# Side-chain swaps in a minibinder against a Corynebacterium YbjN domain protein

The target is a YbjN domain-containing protein from Corynebacterium, and the sequence used here may represent just one domain of it.

Target sequence: MISAVTLERVRSAMQYFGIELAPHEEIATANLNGYPVTFAVIGRAILIVRADCTTDEPVADGNPAKFLACNHFNAFNFQCKAAIMDRIENIVIRTECEIMVAAGMTDDQLRAALKESVDHILQAQKAIAQLADSMS

Starting minibinder, 70 residues: GKKELLKQLFDALVNSYHNGNAESFVDFFKRWLKKNFGVEVDIETEDLSPDKRTDKKYKALEKEVERILS

Predicted starting complex, target first:
């Protein structure tokens, strides 16, 4: 049955994979492979699946390697996108999938979308870290 | 050296407009350019839009980069 995608359905779908998401208001989170991952549903229309990696590299160091690595990743990857978040003292690498869910999904569709998105954002974190290391 | 890295950074900056990272990258580029070459540029993310590449702000940025690289 096709139904609206809600955060509660996202939590249930992730529990199907044995992953408990911790709810906090309009988001749900888990630590996956050492990365904090956030799930959110915006206006019943967009499902966000996002990983953040806070590196130990200060923004003030002015090292371009992680910026160049994210740019390179985005040039060759279309399943998710990478960005640098520099709102805190250290560089944060964010990888994110946006899934259009306004039409609703079956449980099987939601499970597949979440598995693919989580795999993509986590694989992206590893790829970007390796690429940045090769640029340093 | 610094000049080769500037070329890489400028190319990446220009190509990053569509990936949602542009604001952070513009801020980084401005700081990096000032630190490494003592040059300040008056550029914002919207100035890098493909339809703005004939505008004065973008051309001024491009001219400064070309001057440094020459």

The site on the target has two parts. A mostly helical stretch from V59 to A75 presents the nonpolar P64, F67 and L68, followed by the polar N71 and N74. Beside it, a strand from A83 to D86 offers backbone hydrogen bonding and an acidic side chain.

The starting binder meets this surface with two helices. Helix 1 contributes L5, L9, A12 and N19, and helix 2 contributes N21, S24, F25, F28 and R31. Each step makes one or more swaps in the incumbent, the best design so far, and is judged against it. All structures and outcomes here come from computation, with none measured in an experiment.

## Step 1: F25->Q

With F25->Q in helix 2, the binder is predicted to bind far more weakly. The original ring rests against the target's F67, and with glutamine the binder has no reliable placement. A polar amide is probably a poor substitute in this aromatic pairing.

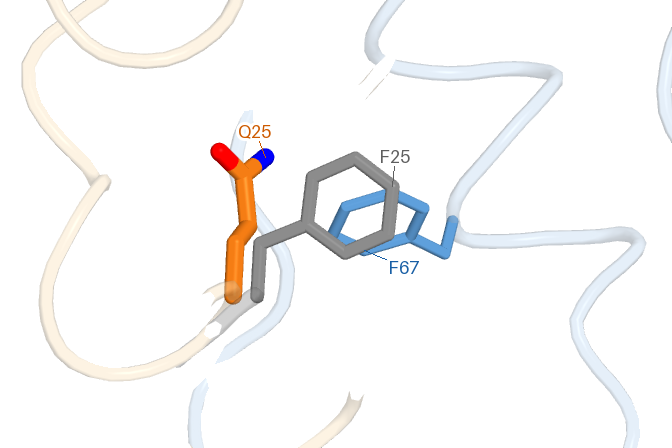
F25->Q beside target F67, with the old side chain in gray, the new one in orange and the target in blue. Only one of the repeated predictions is pictured each time, with dashes for its possible hydrogen bonds; the description keeps to bonds found in a majority of the models.

## Step 2: F28->L

F28->L, one turn along helix 2, also gives much weaker predicted binding. Phenylalanine spreads across the target's G62, N63, P64 and F67, while the leucine variant finds no clear position. Leucine is still hydrophobic, which suggests that this patch needs the breadth and flatness of a ring.

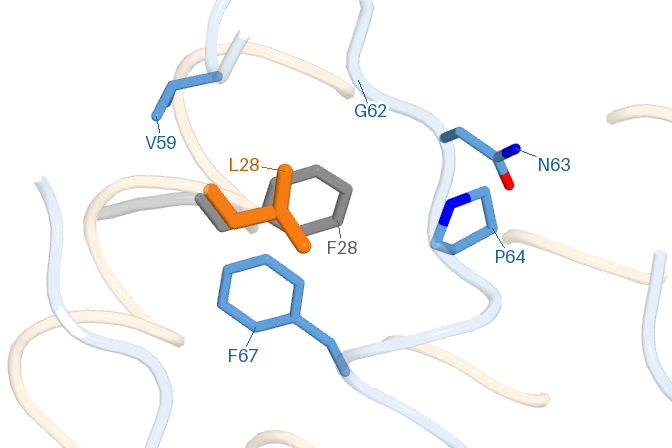
F28->L with target V59, G62, N63, P64 and F67.

## Step 3: K35->L

The helix 2 swap K35->L is predicted to make the design bind more weakly. Lysine only grazes the target's A60 and D61, and leucine keeps no lasting contact. Losing a positive charge near the acidic D61 may matter, though so faint a contact is thin evidence.

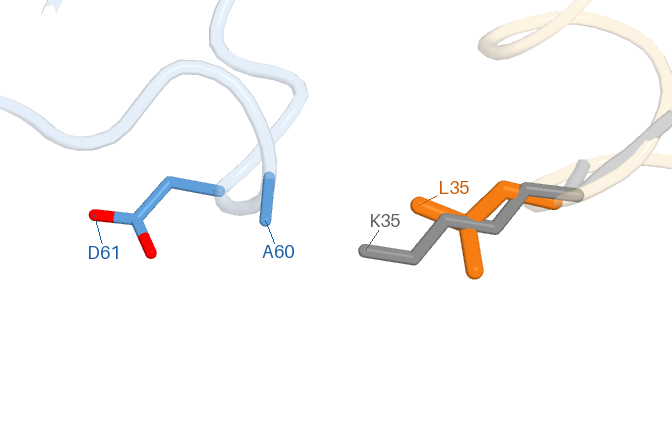
K35->L near target A60 and D61.

## Step 4: F28->Y

Given F28->Y, the binder is expected to bind more weakly. The ring's fit against target G62, N63, P64 and F67 gives way to an uncertain docking. Tyrosine adds only a hydroxyl, so this version of the interface seems to accommodate that polar group poorly.

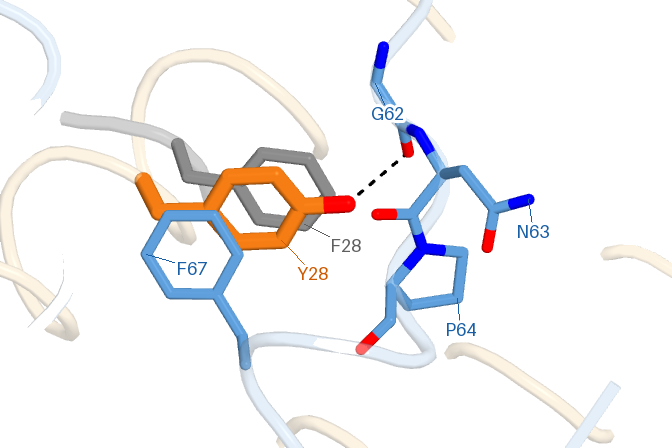
F28->Y among target G62, N63, P64 and F67.

## Step 5: A12->S/S24->E/F25->E

Predicted binding falls steeply with A12->S/S24->E/F25->E. In the incumbent, A12 lies against target N71, S24 hydrogen bonds to target D86 and the I84 backbone, and F25 meets target F67. The variant cannot be placed with confidence. Two new carboxylates near an aspartate and an aromatic ring are plausibly unfavorable, but the three effects cannot be separated.

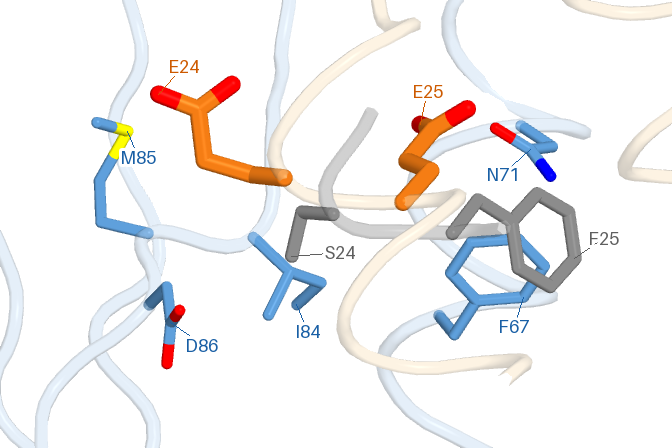
The S24->E/F25->E swaps with target F67, N71, I84, M85 and D86.

## Step 6: P50->L

A binder carrying the loop swap P50->L is predicted to bind more weakly. Neither residue makes a persistent contact with the target, so the contacts do not explain the result. Proline may help hold the binder's own shape.

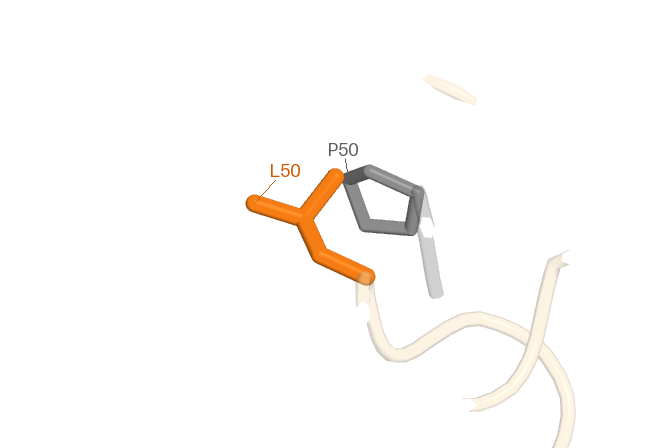
P50->L, with no target residue near enough to be drawn.

## Step 7: S24->L

S24->L in helix 2 weakens predicted binding. Serine hydrogen bonds to the target's I84 backbone and to D86, whereas the leucine variant has no dependable bound arrangement. The cause could be the missing hydroxyl or an awkward fit of the longer side chain against the strand.

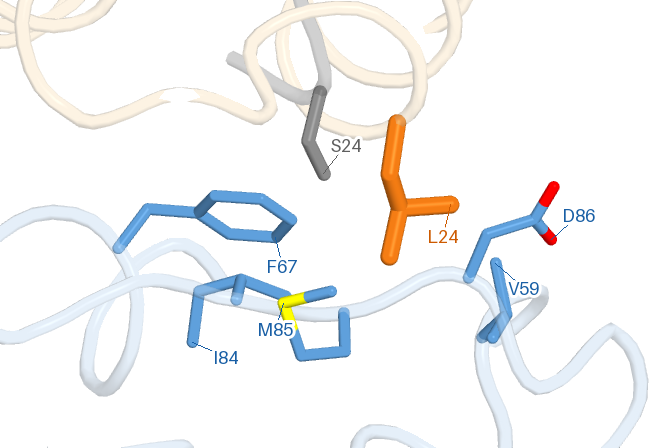
S24->L with target V59, F67, I84, M85 and D86.

## Step 8: S24->Y

With S24->Y, the design is again predicted to bind more weakly. Tyrosine lies along the target's I84, M85 and D86, but serine's hydrogen bonds are gone. The added packing apparently fails to repay the lost bonds or the cost of housing a large ring.

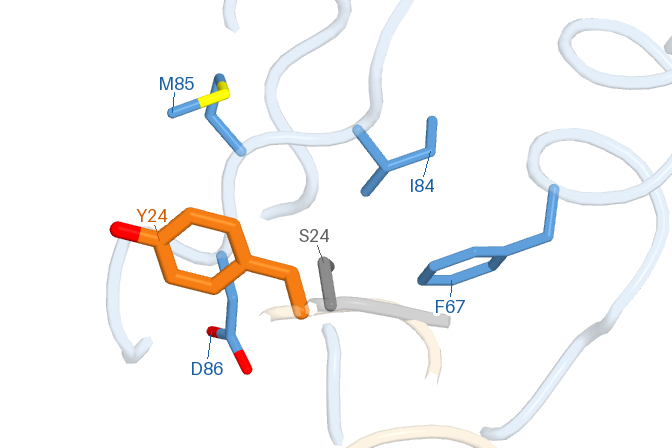
S24->Y alongside target F67, I84, M85 and D86.

## Step 9: L5->A/L9->W/K35->E

The combination L5->A/L9->W/K35->E is predicted to bind much more weakly. Both helix 1 leucines normally cover target P64, L9 also reaches target L68, and K35 skims target A60 and D61. No convincing complex emerges after the swaps. Lost packing at position 5, crowding at 9 and charge repulsion at 35 are all possible, and none is isolated here.

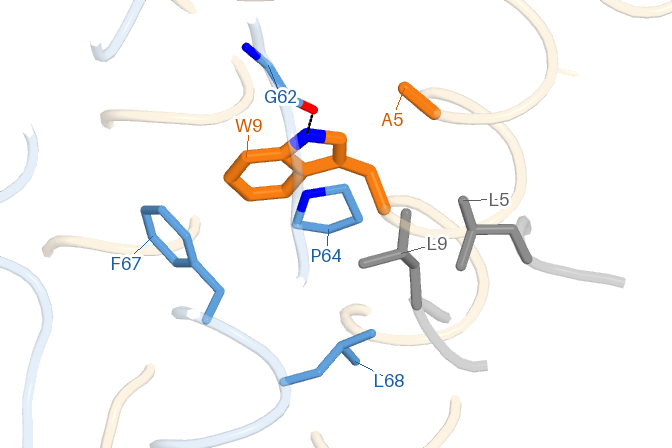
The L5->A/L9->W swaps with target G62, P64, F67 and L68.

## Step 10: L9->Y

On its own, L9->Y brings a large loss in predicted binding. Leucine fits against the target's P64 and L68, and tyrosine leaves the binder's position unresolved. This spot seems to suit an aliphatic side chain better than a bulky aromatic one, which may also have counted against tryptophan in step 9.

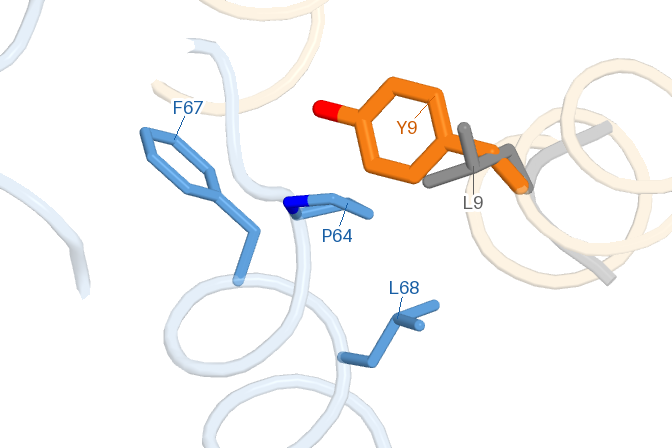
L9->Y next to target P64, F67 and L68.

## Step 11: F25->R

The F25->R variant is modelled as binding far more weakly. The contact between F25 and target F67 is replaced by no well-defined interface. Glutamine and arginine have now each fared badly alone, suggesting that a flexible chain with a polar or charged tip cannot stand in for the ring.

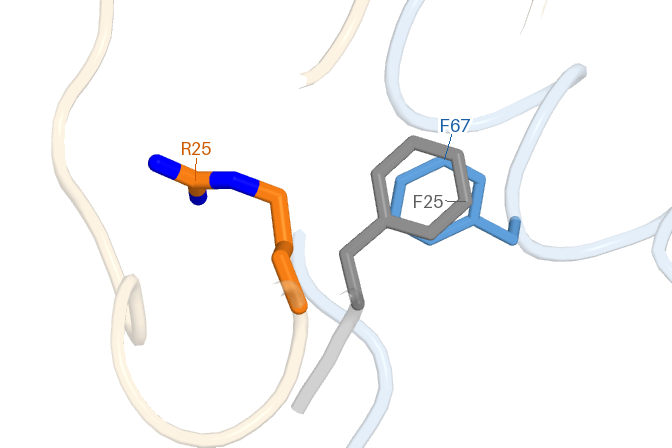
F25->R beside target F67.

## Step 12: A12->I

After A12->I in helix 1, the binder is predicted to bind more weakly, so the starting design remains the incumbent. Alanine's methyl group sits against target N71, and with isoleucine the docking becomes doubtful. The helix may approach too closely here to admit a branched side chain.

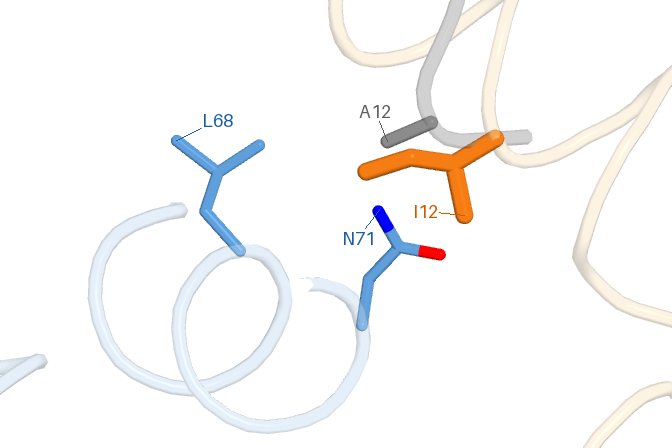
A12->I with target L68 and N71.

## Step 13: R31->F

With R31->F in helix 2, the design is predicted to bind more tightly and becomes the incumbent. Arginine's salt bridge to target D86 is lost, and phenylalanine instead rests on target A60. The binder's W32 also comes to touch target G62 and hydrogen bond to its backbone.

Packing at this edge of the site appears to be worth more than the ion pair. The gain comes despite a likely liability: the binder's D27 now lies close to target D86, and both are negatively charged.

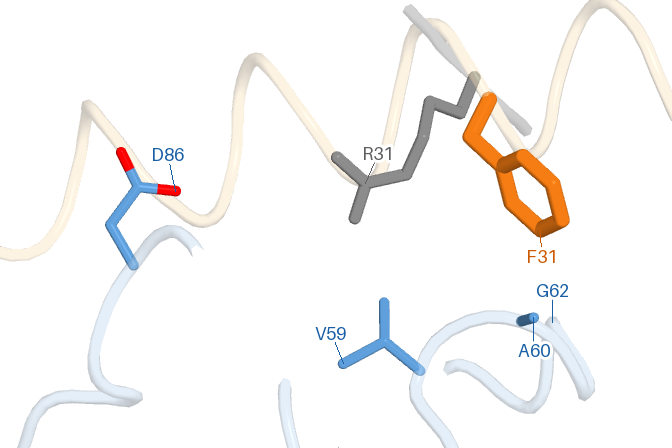
R31->F with target V59, A60, G62 and D86.

## Step 14: N19->Y/F25->Y/D27->K

Adding N19->Y/F25->Y/D27->K gives a design predicted to bind far more tightly, and all three swaps are carried forward with F31. In helix 1, N19 hydrogen bonds to target N71 and touches N74. Its replacement, Y19, stays against N74 and bonds to that residue's backbone, while the binder's N15 takes up a bond to N71.

In helix 2, F25 touches target F67 and N71. Y25 keeps the F67 contact, hydrogen bonds to its backbone and packs against target I84 in place of N71. K27 turns the like-charge pairing with target D86 into packing and a salt bridge. Elsewhere, binder F28 reaches target V59 and binder F31 reaches target G62, while W32 lets go of G62 and S24 stops packing against D86.

Each swap makes chemical sense, since the tyrosines combine packing with hydrogen bonding and the lysine complements an acid. Their separate contributions remain unknown.

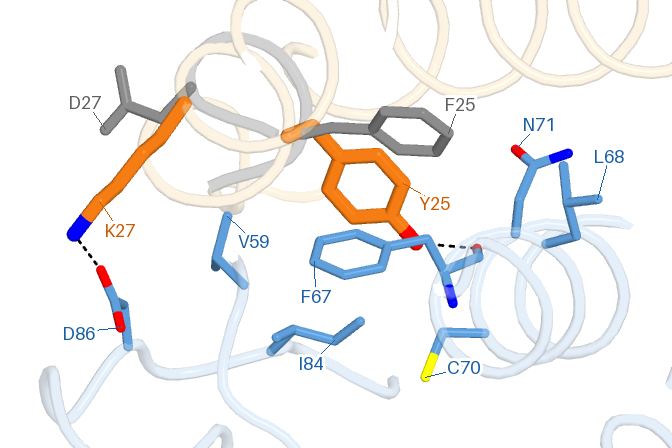
The F25->Y/D27->K swaps with target V59, F67, L68, C70, N71, I84 and D86.

## Step 15: F28->Y

Made in the new incumbent, F28->Y leaves predicted binding about the same and is not kept. Tyrosine retains target V59, P64 and F67, and trades packing against G62 and N63 for a hydrogen bond to the N63 backbone. Binder W32 regains target G62 and binder K35 bonds to the target's A60 backbone, while Y19 loses its bond to target N74.

These changes may roughly cancel. The same swap is unfavorable in step 4, so tolerance of the hydroxyl seems to depend on the surrounding interface.

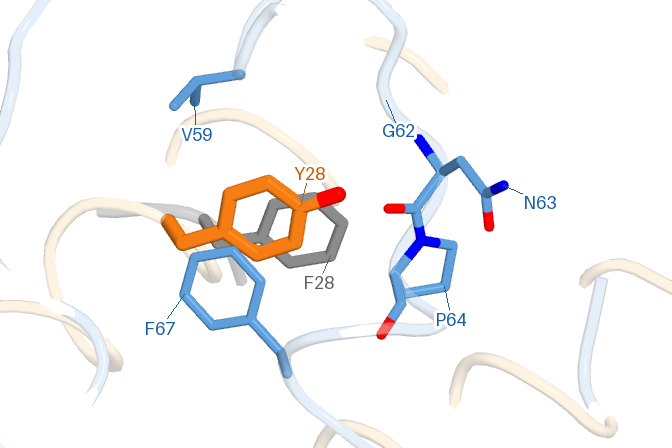
F28->Y with target V59, G62, N63, P64 and F67.

## Step 16: A12->E

A12->E yields a binder predicted to bind far more weakly. Where alanine simply touches target N71, glutamate hydrogen bonds to it through both side chain and backbone and leans on target L68. Binder Y19 also reaches target A75, and K35 bonds to the backbone of target A60 and D61.

However, the binder's N15, Y19 and Y25 lose their hydrogen bonds to target N71, N74 and F67, respectively. As with isoleucine, a larger residue probably disturbs a close fit, and partly burying a charge may add to the cost. New contacts do not guarantee a better interface.

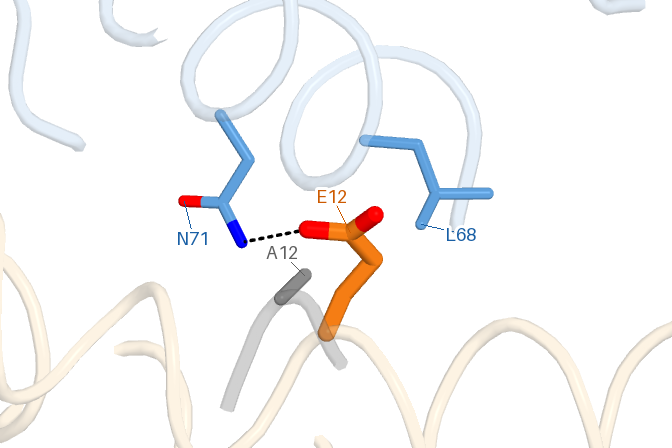
A12->E beside target L68 and N71.

## Step 17: L5->M/N21->S/K27->P

Predicted binding is essentially unchanged by L5->M/N21->S/K27->P, and the incumbent stays. M5 keeps leucine's contact with target P64 and adds L68. S21, like asparagine, touches target A83 and bonds to the I84 backbone. P27 gives up lysine's packing and salt bridge with target D86 and finds no stable partner. Meanwhile, binder S24 gains a bond to the target's M85 backbone, and F28 loses target V59.

Either the salt bridge contributes little or the other swaps compensate. Any benefit of D27->K in step 14 may therefore lie partly in removing the acid.

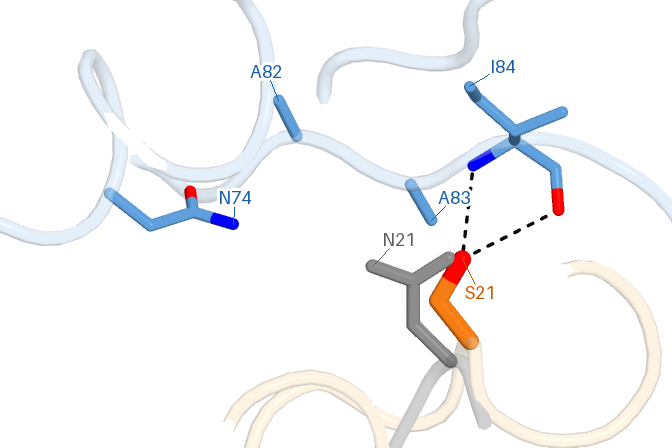
The N21->S swap with target N74, A82, A83 and I84.

## Step 18: S24->V

The binder with S24->V is predicted to bind more tightly and replaces the incumbent. Serine touches target I84 and bonds to its backbone. Valine forgoes that bond and nestles against target F67, I84 and D86, while binder K27 gains contact with target V59.

A compact nonpolar group seems to fill this space well, whereas leucine and tyrosine may be too large. Those two swaps are made in the starting design, however, so the changed surroundings could also account for the difference.

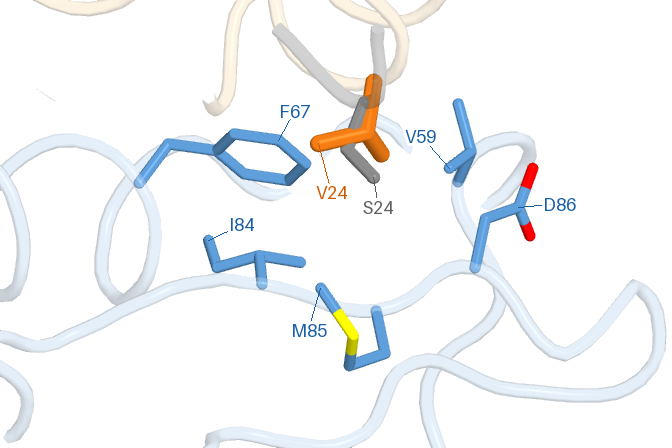
S24->V with target V59, F67, I84, M85 and D86.

## The design with N19->Y/S24->V/F25->Y/D27->K/R31->F

The best design overall combines the swaps of steps 13, 14 and 18. It is predicted to bind far more tightly than the starting binder, and its interface is modelled with confidence.

Final sequence: GKKELLKQLFDALVNSYHYGNAEVYVKFFKFWLKKNFGVEVDIETEDLSPDKRTDKKYKALEKEVERILS

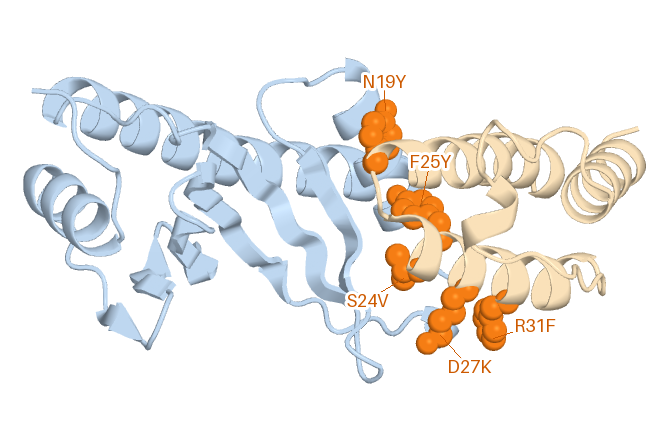
The whole final complex, with the target in pale blue, the binder in pale orange and the side chains that differ from the start as orange spheres.

## What this target wants from a binder

The predictions favor a nonpolar core over the target's P64, F67 and L68, carried by binder positions 9, 25 and 28. Position 9 does best with leucine, supported by leucine or perhaps methionine at 5. Position 25 calls for an aromatic ring, with tyrosine also able to bond to the target backbone. Position 28 prefers phenylalanine and tolerates tyrosine only in the remodelled interface.

Around this core, they favor small side chains where the fit appears close: alanine at binder position 12 and, in the final setting, valine at 24. Phenylalanine at 31 extends the packing to target A60 and G62. The best design also hydrogen bonds through N15, Y19 and N21 to target N71, N74 and I84, and sets K27 against target D86, although none of these is shown to be individually necessary.

The choices to avoid in the binder, by the same predictions, are nonaromatic polar or charged residues at 25, leucine at 28, large aromatics at 9, and bulky side chains at 12 or 24. Acidic residues facing target D86 are suspect, and K35 and P50 are better kept than changed to leucine.